Engineer: The target is Cupin 2 conserved barrel domain-containing protein.

Target sequence: MTAAARNDVPVVMEGGGVELRTQPIGGGLSVGYISLPQGTDMGPAMKGLPDDSCQCPHWGYLLKGRLRMLTPDGEDIYEAGQAYYWAPGHVPLALEDCEFVEFSPTEDFDKVIAHVKAQAG

Starting minibinder: SFEELEGFEPEDRAFFEEVYRQLERGELLSPETIERFNRLLRKYMKEGKFGRLLFNLMLRVFKNRKRQ

Co-folded model of the target and the binder:
């Protein structure tokens, strides 16, 4: 049995109010605590992945803000107070300052994070 | 390239270019520089100007801070 408070989960990327914290939490899943300030478009980070999009599925909860999710089927809007499932093939844009917590398969999540970090050149 | 900085305020553009040069030289960024970088990054995110250059710089600044 495991619990992880936000501030105890390691930061793996940050800047300008963007913050990504993640660690394994059991069951083959990792928890992600994500902050995306208004105007953060993750499209640049996803370049080079299949369909230039995140292929890792996420199950989570939007704690704060409004977020546009771009998918092959178009765009969907998510708002604070919603539990969500984000299928492979998604790219988020924060319409407001967003905070969310999500759970993802550890191996898939780690691959996306490694790709994102490698885009720094 | 700095083409993505077209339309930025001249002082802000010069600052981002200097951050890039310090990173290219392998220098450790001062805490004051990191704070200003993060403030300006947030400003331009809100203006819809968060492209590949700023994303790349954000990751490099984070890596630089972790070395300190």
């Amino acid at each position: 049995m495991t619990a992880a408070a936000r501030n105890d989960v390691p930061v793996v990327m940050e800047g300008g109010g963007v913050e990504l914290r993640t660690q394994p939490i059991g069951g083959g899943l990792s928890v992600g605590y994500i902050s995306l300030p208004q105007g953060t478009d993750m499209g640049p980070a996803m370049k080079g992945l299949p369909d230039d999009s995140c292929q890792c599925p996420h199950w989570g909860y939007l704690l704060k803000g409004r977020l546009r999710m771009l998918t092959p089927d178009g765009e969907d809007i998510y708002e604070a107070g919603q539990a969500y499932y984000w299928a492979p093939g998604h790219v988020p844009l924060a319409l407001e300052d967003c905070e969310f917590v999500e759970f993802s398969p550890t191996e898939d999540f780690d691959k996306v994070i490694a790709h994102v970090k490698a885009q720094a050149g | 390239s700095f083409e993505e900085l077209e339309g930025f305020e001249p002082e802000d553009r010069a600052f981002f270019e200097e951050v890039y040069r310090q990173l290219e030289r392998g220098e450790l960024l001062s805490p004051e520089t990191i704070e200003r970088f993060n403030r300006l990054l947030r400003k331009y995110m809100k203006e819809g100007k968060f492209g590949r250059l700023l994303f790349n710089l954000m990751l490099r600044v984070f890596k630089n801070r972790k070395r300190q």

Analyst: All structures and outcomes here are computed rather than measured, with each effect judged by comparing predicted interfaces.

Engineer: What does F55M do to the binder?

Analyst: Predicted binding is far weaker. Phe55, in binder helix 3, rests against target Ala45 and Val116, whereas the methionine variant cannot be placed reliably on the target. A slender, flexible chain may fill that spot less well. The starting design remains the reference.

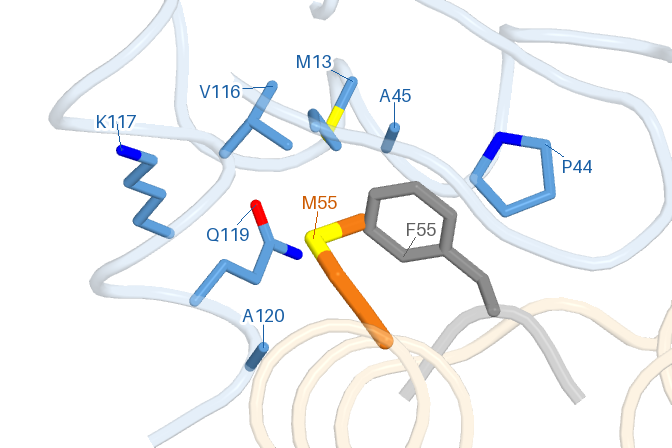
F55M near target Ala45 and Val116, with the old side chain gray, the new one orange and target residues blue. The close-ups each come from a single predicted structure, whose polar contacts are dashed; the text counts only contacts that most of the models share.

Engineer: What about F62K+K66W?

Analyst: The modelled interface deteriorates sharply, leaving no dependable binding position. In binder helix 3, Phe62 lies across target Val11, Val12, Met13 and Glu14, while Lys66 has no lasting contact. Putting a charge on that largely nonpolar stretch is the likelier cause, though the changes are not separated.

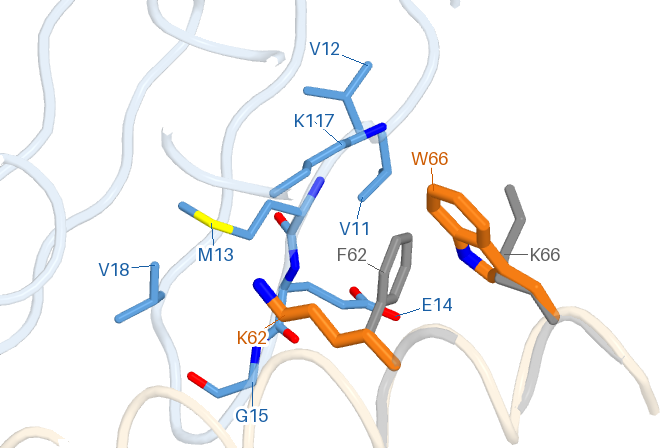
F62K+K66W laid onto the reference pose, beside target Val11 through Gly15.

Engineer: How does R21Y+F55Y fare?

Analyst: It is predicted to bind more tightly and becomes the reference. Binder Tyr55 keeps the contact with target Ala45, adds Pro44 and Gln119, and hydrogen-bonds to the Val116 backbone, presumably through its hydroxyl. Position 21, in binder helix 1, stays off the target. The contacts point to Tyr55, but neither change is tested alone.

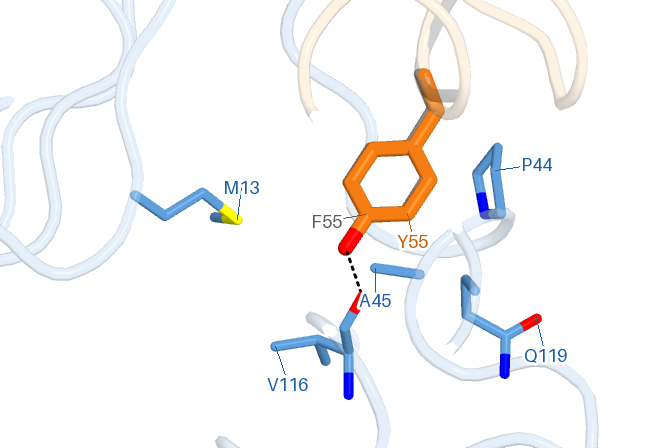
F55Y among target Pro44, Ala45, Val116 and Gln119.

Engineer: And K46R?

Analyst: Predicted binding is greatly reduced. Lys46, in binder helix 2, only grazes target Gln38, yet with arginine the binder's placement becomes uncertain. The charge is conserved, and the contacts do not explain the loss.

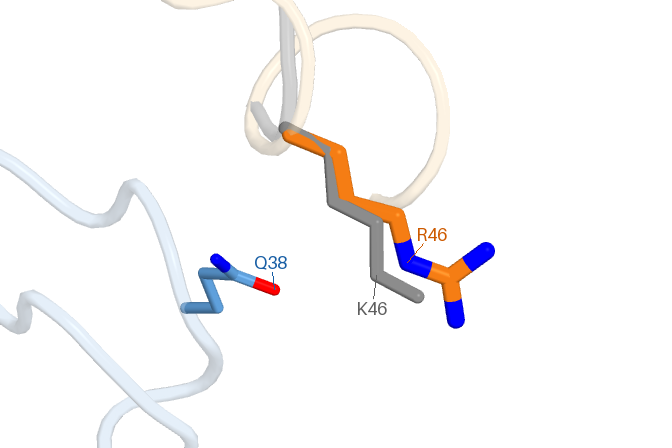
K46R overlaid on the reference pose, next to target Gln38.

Engineer: What happens with R42V+F50Y+N56T?

Analyst: This is a much poorer predicted binder, with no reliable docking. In the reference, helix 2's Arg42 touches target Gly16 and forms a salt bridge with Asp97. The binder's loop residue Phe50 meets target Thr40, and helix 3's Asn56 meets target Ala120. Valine cannot keep the salt bridge, a plausible cost, but any of the changes could contribute.

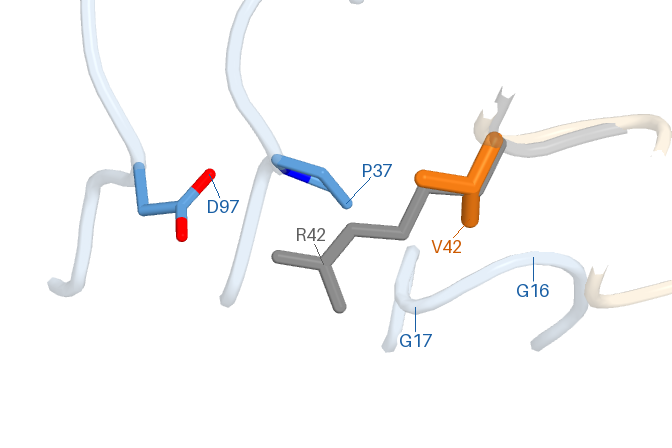
R42V superimposed on the reference pose, near target Gly16 and Asp97.

Engineer: What does N56K give?

Analyst: Predicted binding is stronger, so this is the new reference. Binder Asn56 sat against target Ala120, while Lys56 only brushes Gln119 and Ala120, so contacts do not account for the gain. Lysine generally suits a helix better than asparagine and may steady helix 3.

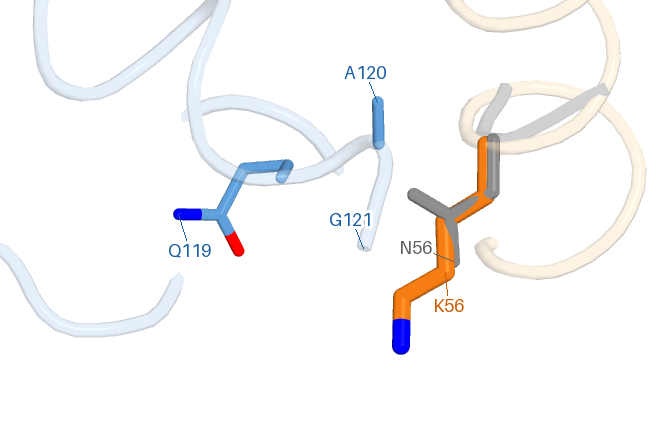
N56K beside target Gln119, Ala120 and Gly121.

Engineer: How about G7S+Y55F+K63M?

Analyst: The modelled interface improves, and all three changes enter the reference. In binder helix 3, Lys63 had no stable contact, but Met63 settles against target Lys117 and Ala120, plausibly adding nonpolar packing. Binder Phe55 gives up tyrosine's hydrogen bond yet touches target Pro44, Ala45, Val116 and Gln119. Binder loop position 7 stays out of the interface. No single change can take the credit.

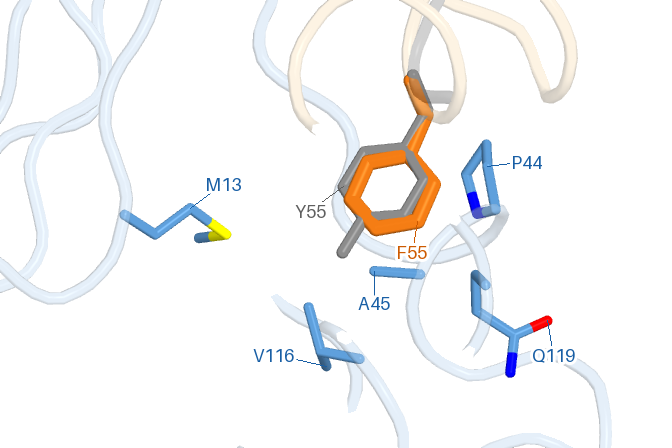
Y55F among target Pro44, Ala45, Val116 and Gln119.

Engineer: What comes of R42K+K56F+M58F?

Analyst: Predicted binding is much weaker, and no trustworthy complex emerges. Binder Arg42 had paired with target Asp97, Lys56 leaned on target Gln119, and helix 3's Met58 nestled against target Met13, Gly15 and Val18. A rigid ring may crowd that last site, or lysine may reach Asp97 less well; this step cannot tell.

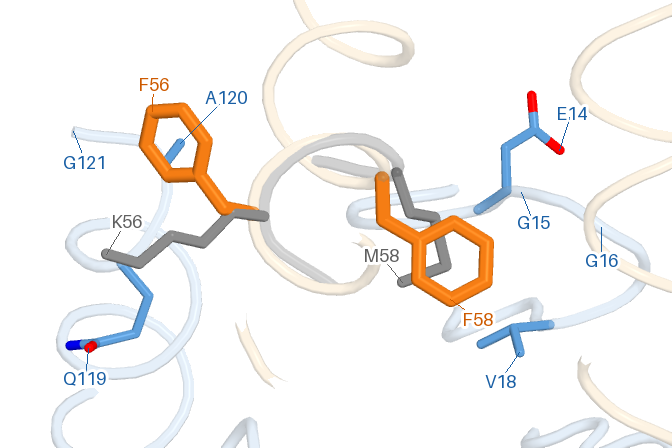
K56F+M58F laid onto the reference pose, with target Gly15, Val18 and Gln119.

Engineer: And M45R?

Analyst: It is predicted to bind far more weakly. Met45, in binder helix 2, touches target Val18. Arginine instead reaches target Pro37, Gly39 and Thr40 and hydrogen-bonds to the Gly16 backbone. Binder Phe55 gains target Met42 but loses Pro44, while binder Arg42 loses its salt bridge and Arg52 its bond to target Pro44. The new contacts seem to displace more useful ones.

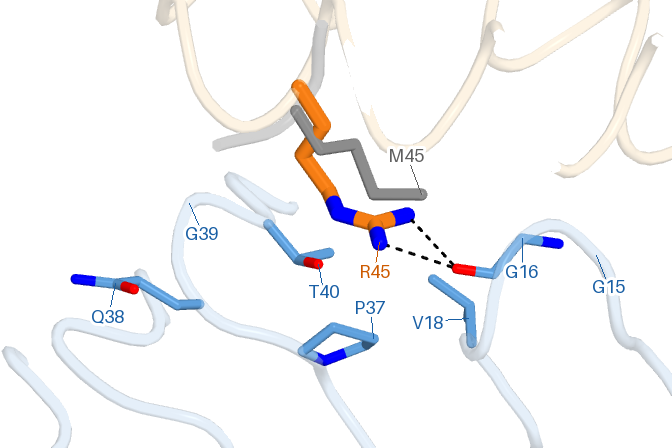
M45R near target Gly16, Val18, Pro37 and Thr40.

Engineer: What is the effect of R52Y+R60M?

Analyst: Predicted binding is reduced. Both positions are in binder helix 3. Tyr52 keeps arginine's contact with target Pro44 and hydrogen bond to Gln119, but loses the Pro44 backbone bond and the Lys47 contact. Met60 meets target Ala120 as Arg60 did. Binder Leu59 and Met63 lose target Lys117 and Ala120 respectively, which may outweigh new contacts with target Pro37 and Asp41.

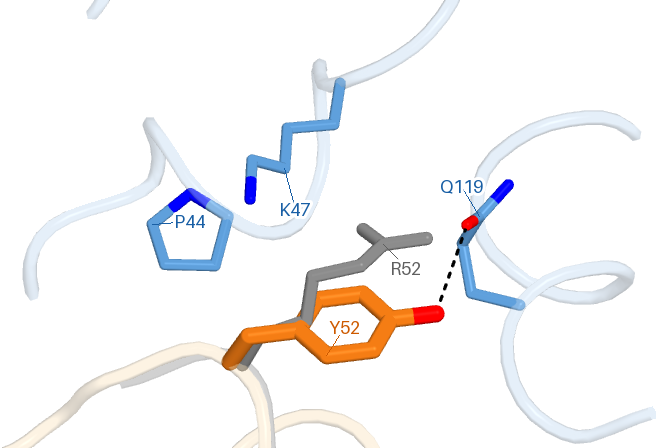
R52Y beside target Pro44, Lys47 and Gln119.

Engineer: How does M45Q+R60W compare?

Analyst: It is a far poorer predicted binder. Binder Gln45 merely skims target Val18 and its surroundings, and Trp60 skims target Ala120, where the old residues sat snugly. Contacts shift elsewhere too: binder Phe55 trades target Pro44 for Met13. Together with M45R, this suggests position 45 prefers a nonpolar chain, although tryptophan may share the blame.

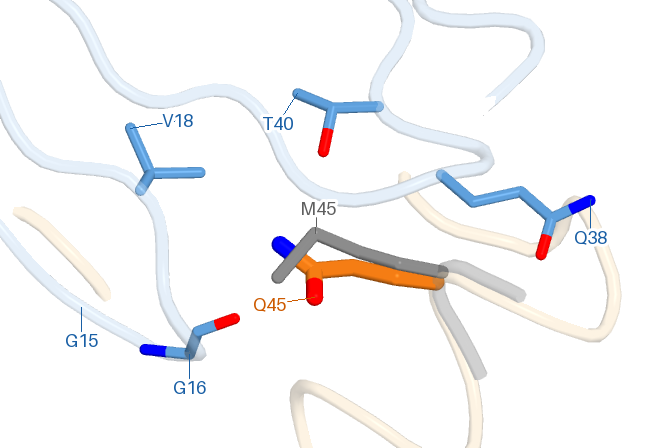
M45Q near target Gly15, Gly16, Val18 and Thr40.

Engineer: What about K46I+K56R+R60H?

Analyst: The modelled interface deteriorates badly. Binder Ile46 grazes target Gln38 as lysine did. Binder Arg56 and His60 add hydrogen bonds to the backbones of target Gln119 and Ala120, while binder Met63 loses Ala120. Exposed hydrogen bonds compete with water and may repay little, but the contacts hardly explain so large a drop.

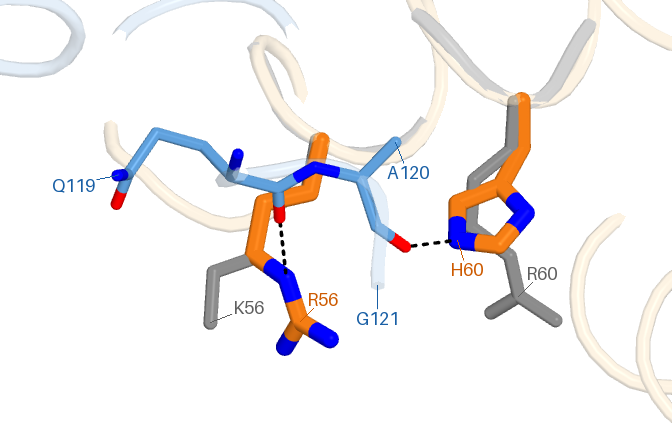
K56R+R60H beside target Gln119, Ala120 and Gly121.

Engineer: And R52A+F55L?

Analyst: Predicted binding is essentially unchanged, and the reference stays. Binder Ala52 gives up arginine's hydrogen bonds and only brushes target Pro44. Binder Leu55 retains target Pro44, Ala45 and Gln119 but not Val116. New contacts from binder Lys56 and Arg60 to target Ala120 may compensate. In this combination, neither Arg52 nor a ring at 55 appears essential.

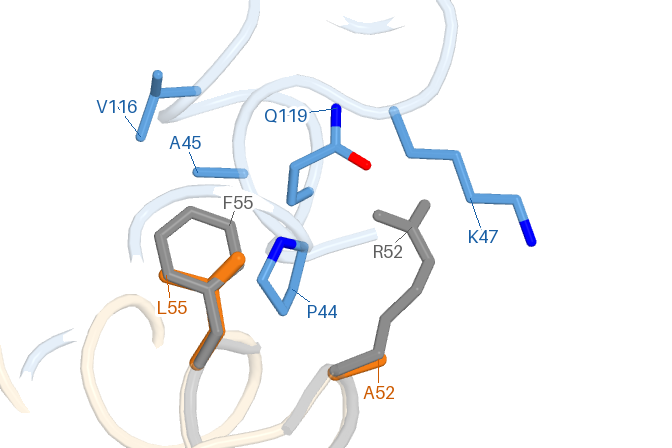
R52A+F55L among target Pro44, Ala45, Lys47, Val116 and Gln119.

Engineer: What does K56F+F62L do?

Analyst: It is predicted to bind much more weakly, with no settled position on the target. Leucine is nonpolar but may be too small to cover target Val11 through Glu14 as binder Phe62 does. Replacing binder Lys56, beside target Gln119, could also matter.

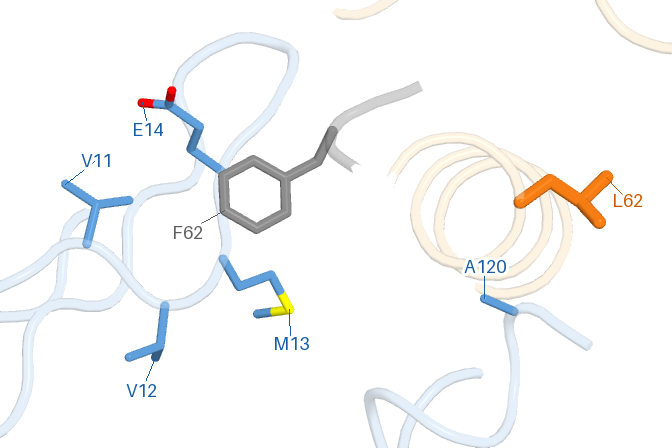
F62L overlaid on the reference pose, along target Val11 through Glu14.

Engineer: How does R52F+F62N turn out?

Analyst: Predicted binding is far weaker, and the docking is again uncertain. Binder Phe52 cannot make arginine's hydrogen bonds to target Pro44 and Gln119, and small, polar Asn62 seems ill suited to the stretch around target Met13. Each variant lacking Phe62 has fared badly, though always with another change present.

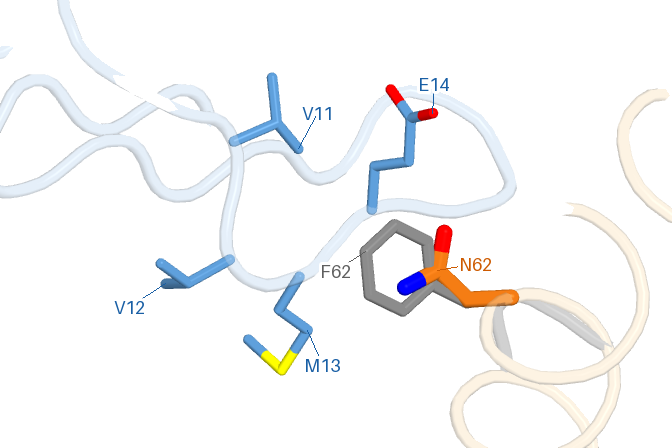
F62N superimposed on the reference pose, along target Val11 through Glu14.

Engineer: What about M58H?

Analyst: Predicted binding is sharply reduced, and the binder cannot be positioned with confidence. Its Met58 fits against target Met13, Gly15 and Val18. Glycine leaves the target backbone open to close approach, which probably suits a pliable nonpolar chain better than a stiff, polar ring.

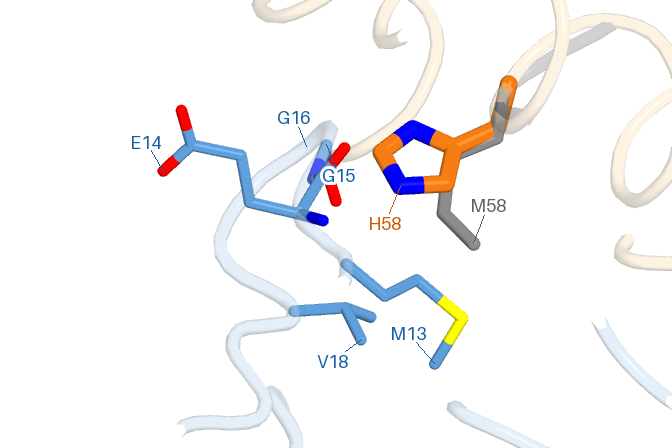
M58H laid onto the reference pose, near target Met13, Gly15 and Val18.

Engineer: And R65K?

Analyst: Predicted binding is about the same, so the reference keeps Arg65. In binder helix 3, either residue forms a salt bridge with target Glu14, suggesting that charge matters more than shape here.

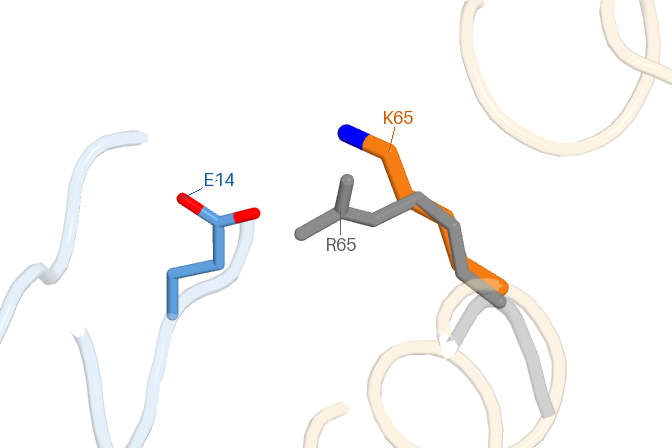
R65K beside target Glu14.

Engineer: What happens with R65E?

Analyst: The modelled interface deteriorates. The salt bridge is lost, and binder Glu65 puts a negative charge close to target Glu14. Repulsion is a likely contributor, consistent with lysine being tolerated.

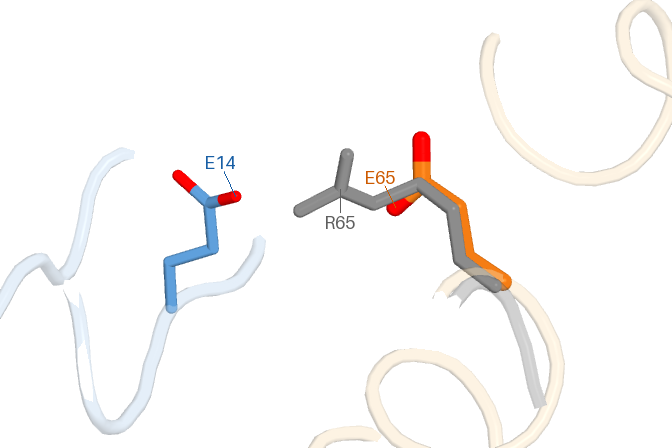
R65E beside target Glu14.

Engineer: Which design is best overall?

Analyst: The reference from step seven, a far better predicted binder than the start. It carries G7S+R21Y+N56K+K63M, with position 55 back to phenylalanine.

Final sequence: SFEELESFEPEDRAFFEEVYYQLERGELLSPETIERFNRLLRKYMKEGKFGRLLFKLMLRVFMNRKRQ

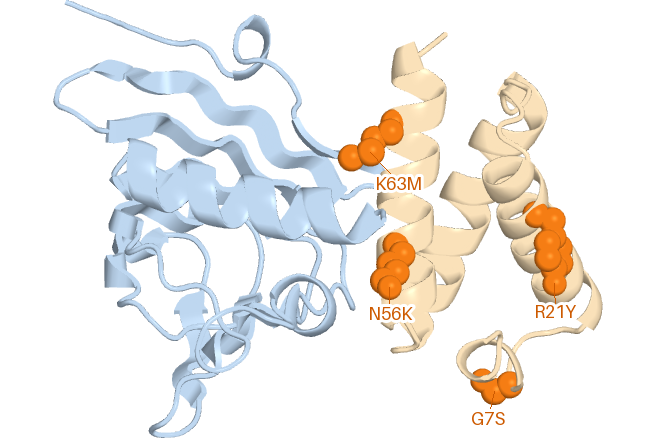
The final complex, with the target pale blue, the binder pale orange and side chains that differ from the start as orange spheres.

Engineer: What does this target want from a binder?

Analyst: The predictions favor a nonpolar face on binder helix 3: phenylalanine at 62 across target Val11 through Glu14, flexible methionine at 58 by target Gly15 and Val18, and Leu59 and Met63 against target Lys117 and Ala120. Position 55, by target Pro44 and Ala45, accepts phenylalanine, tyrosine or leucine in the combinations tried, and lysine is preferred to asparagine at 56.

On binder helix 2, they favor keeping Asn38 and Leu41 against target Gly15 and Gly16, and Met45 against target Val18, with the binder's loop Phe50 on target Thr40. Positive charges complete the interface: Arg42 facing target Asp97, and arginine or lysine at 65 facing target Glu14.

They disfavor methionine at binder position 55, histidine at 58, arginine at 45 or 46, and glutamate at 65. Combined changes also warn, less directly, against replacing Phe62 or Arg42, and against trading nonpolar packing for extra hydrogen bonds.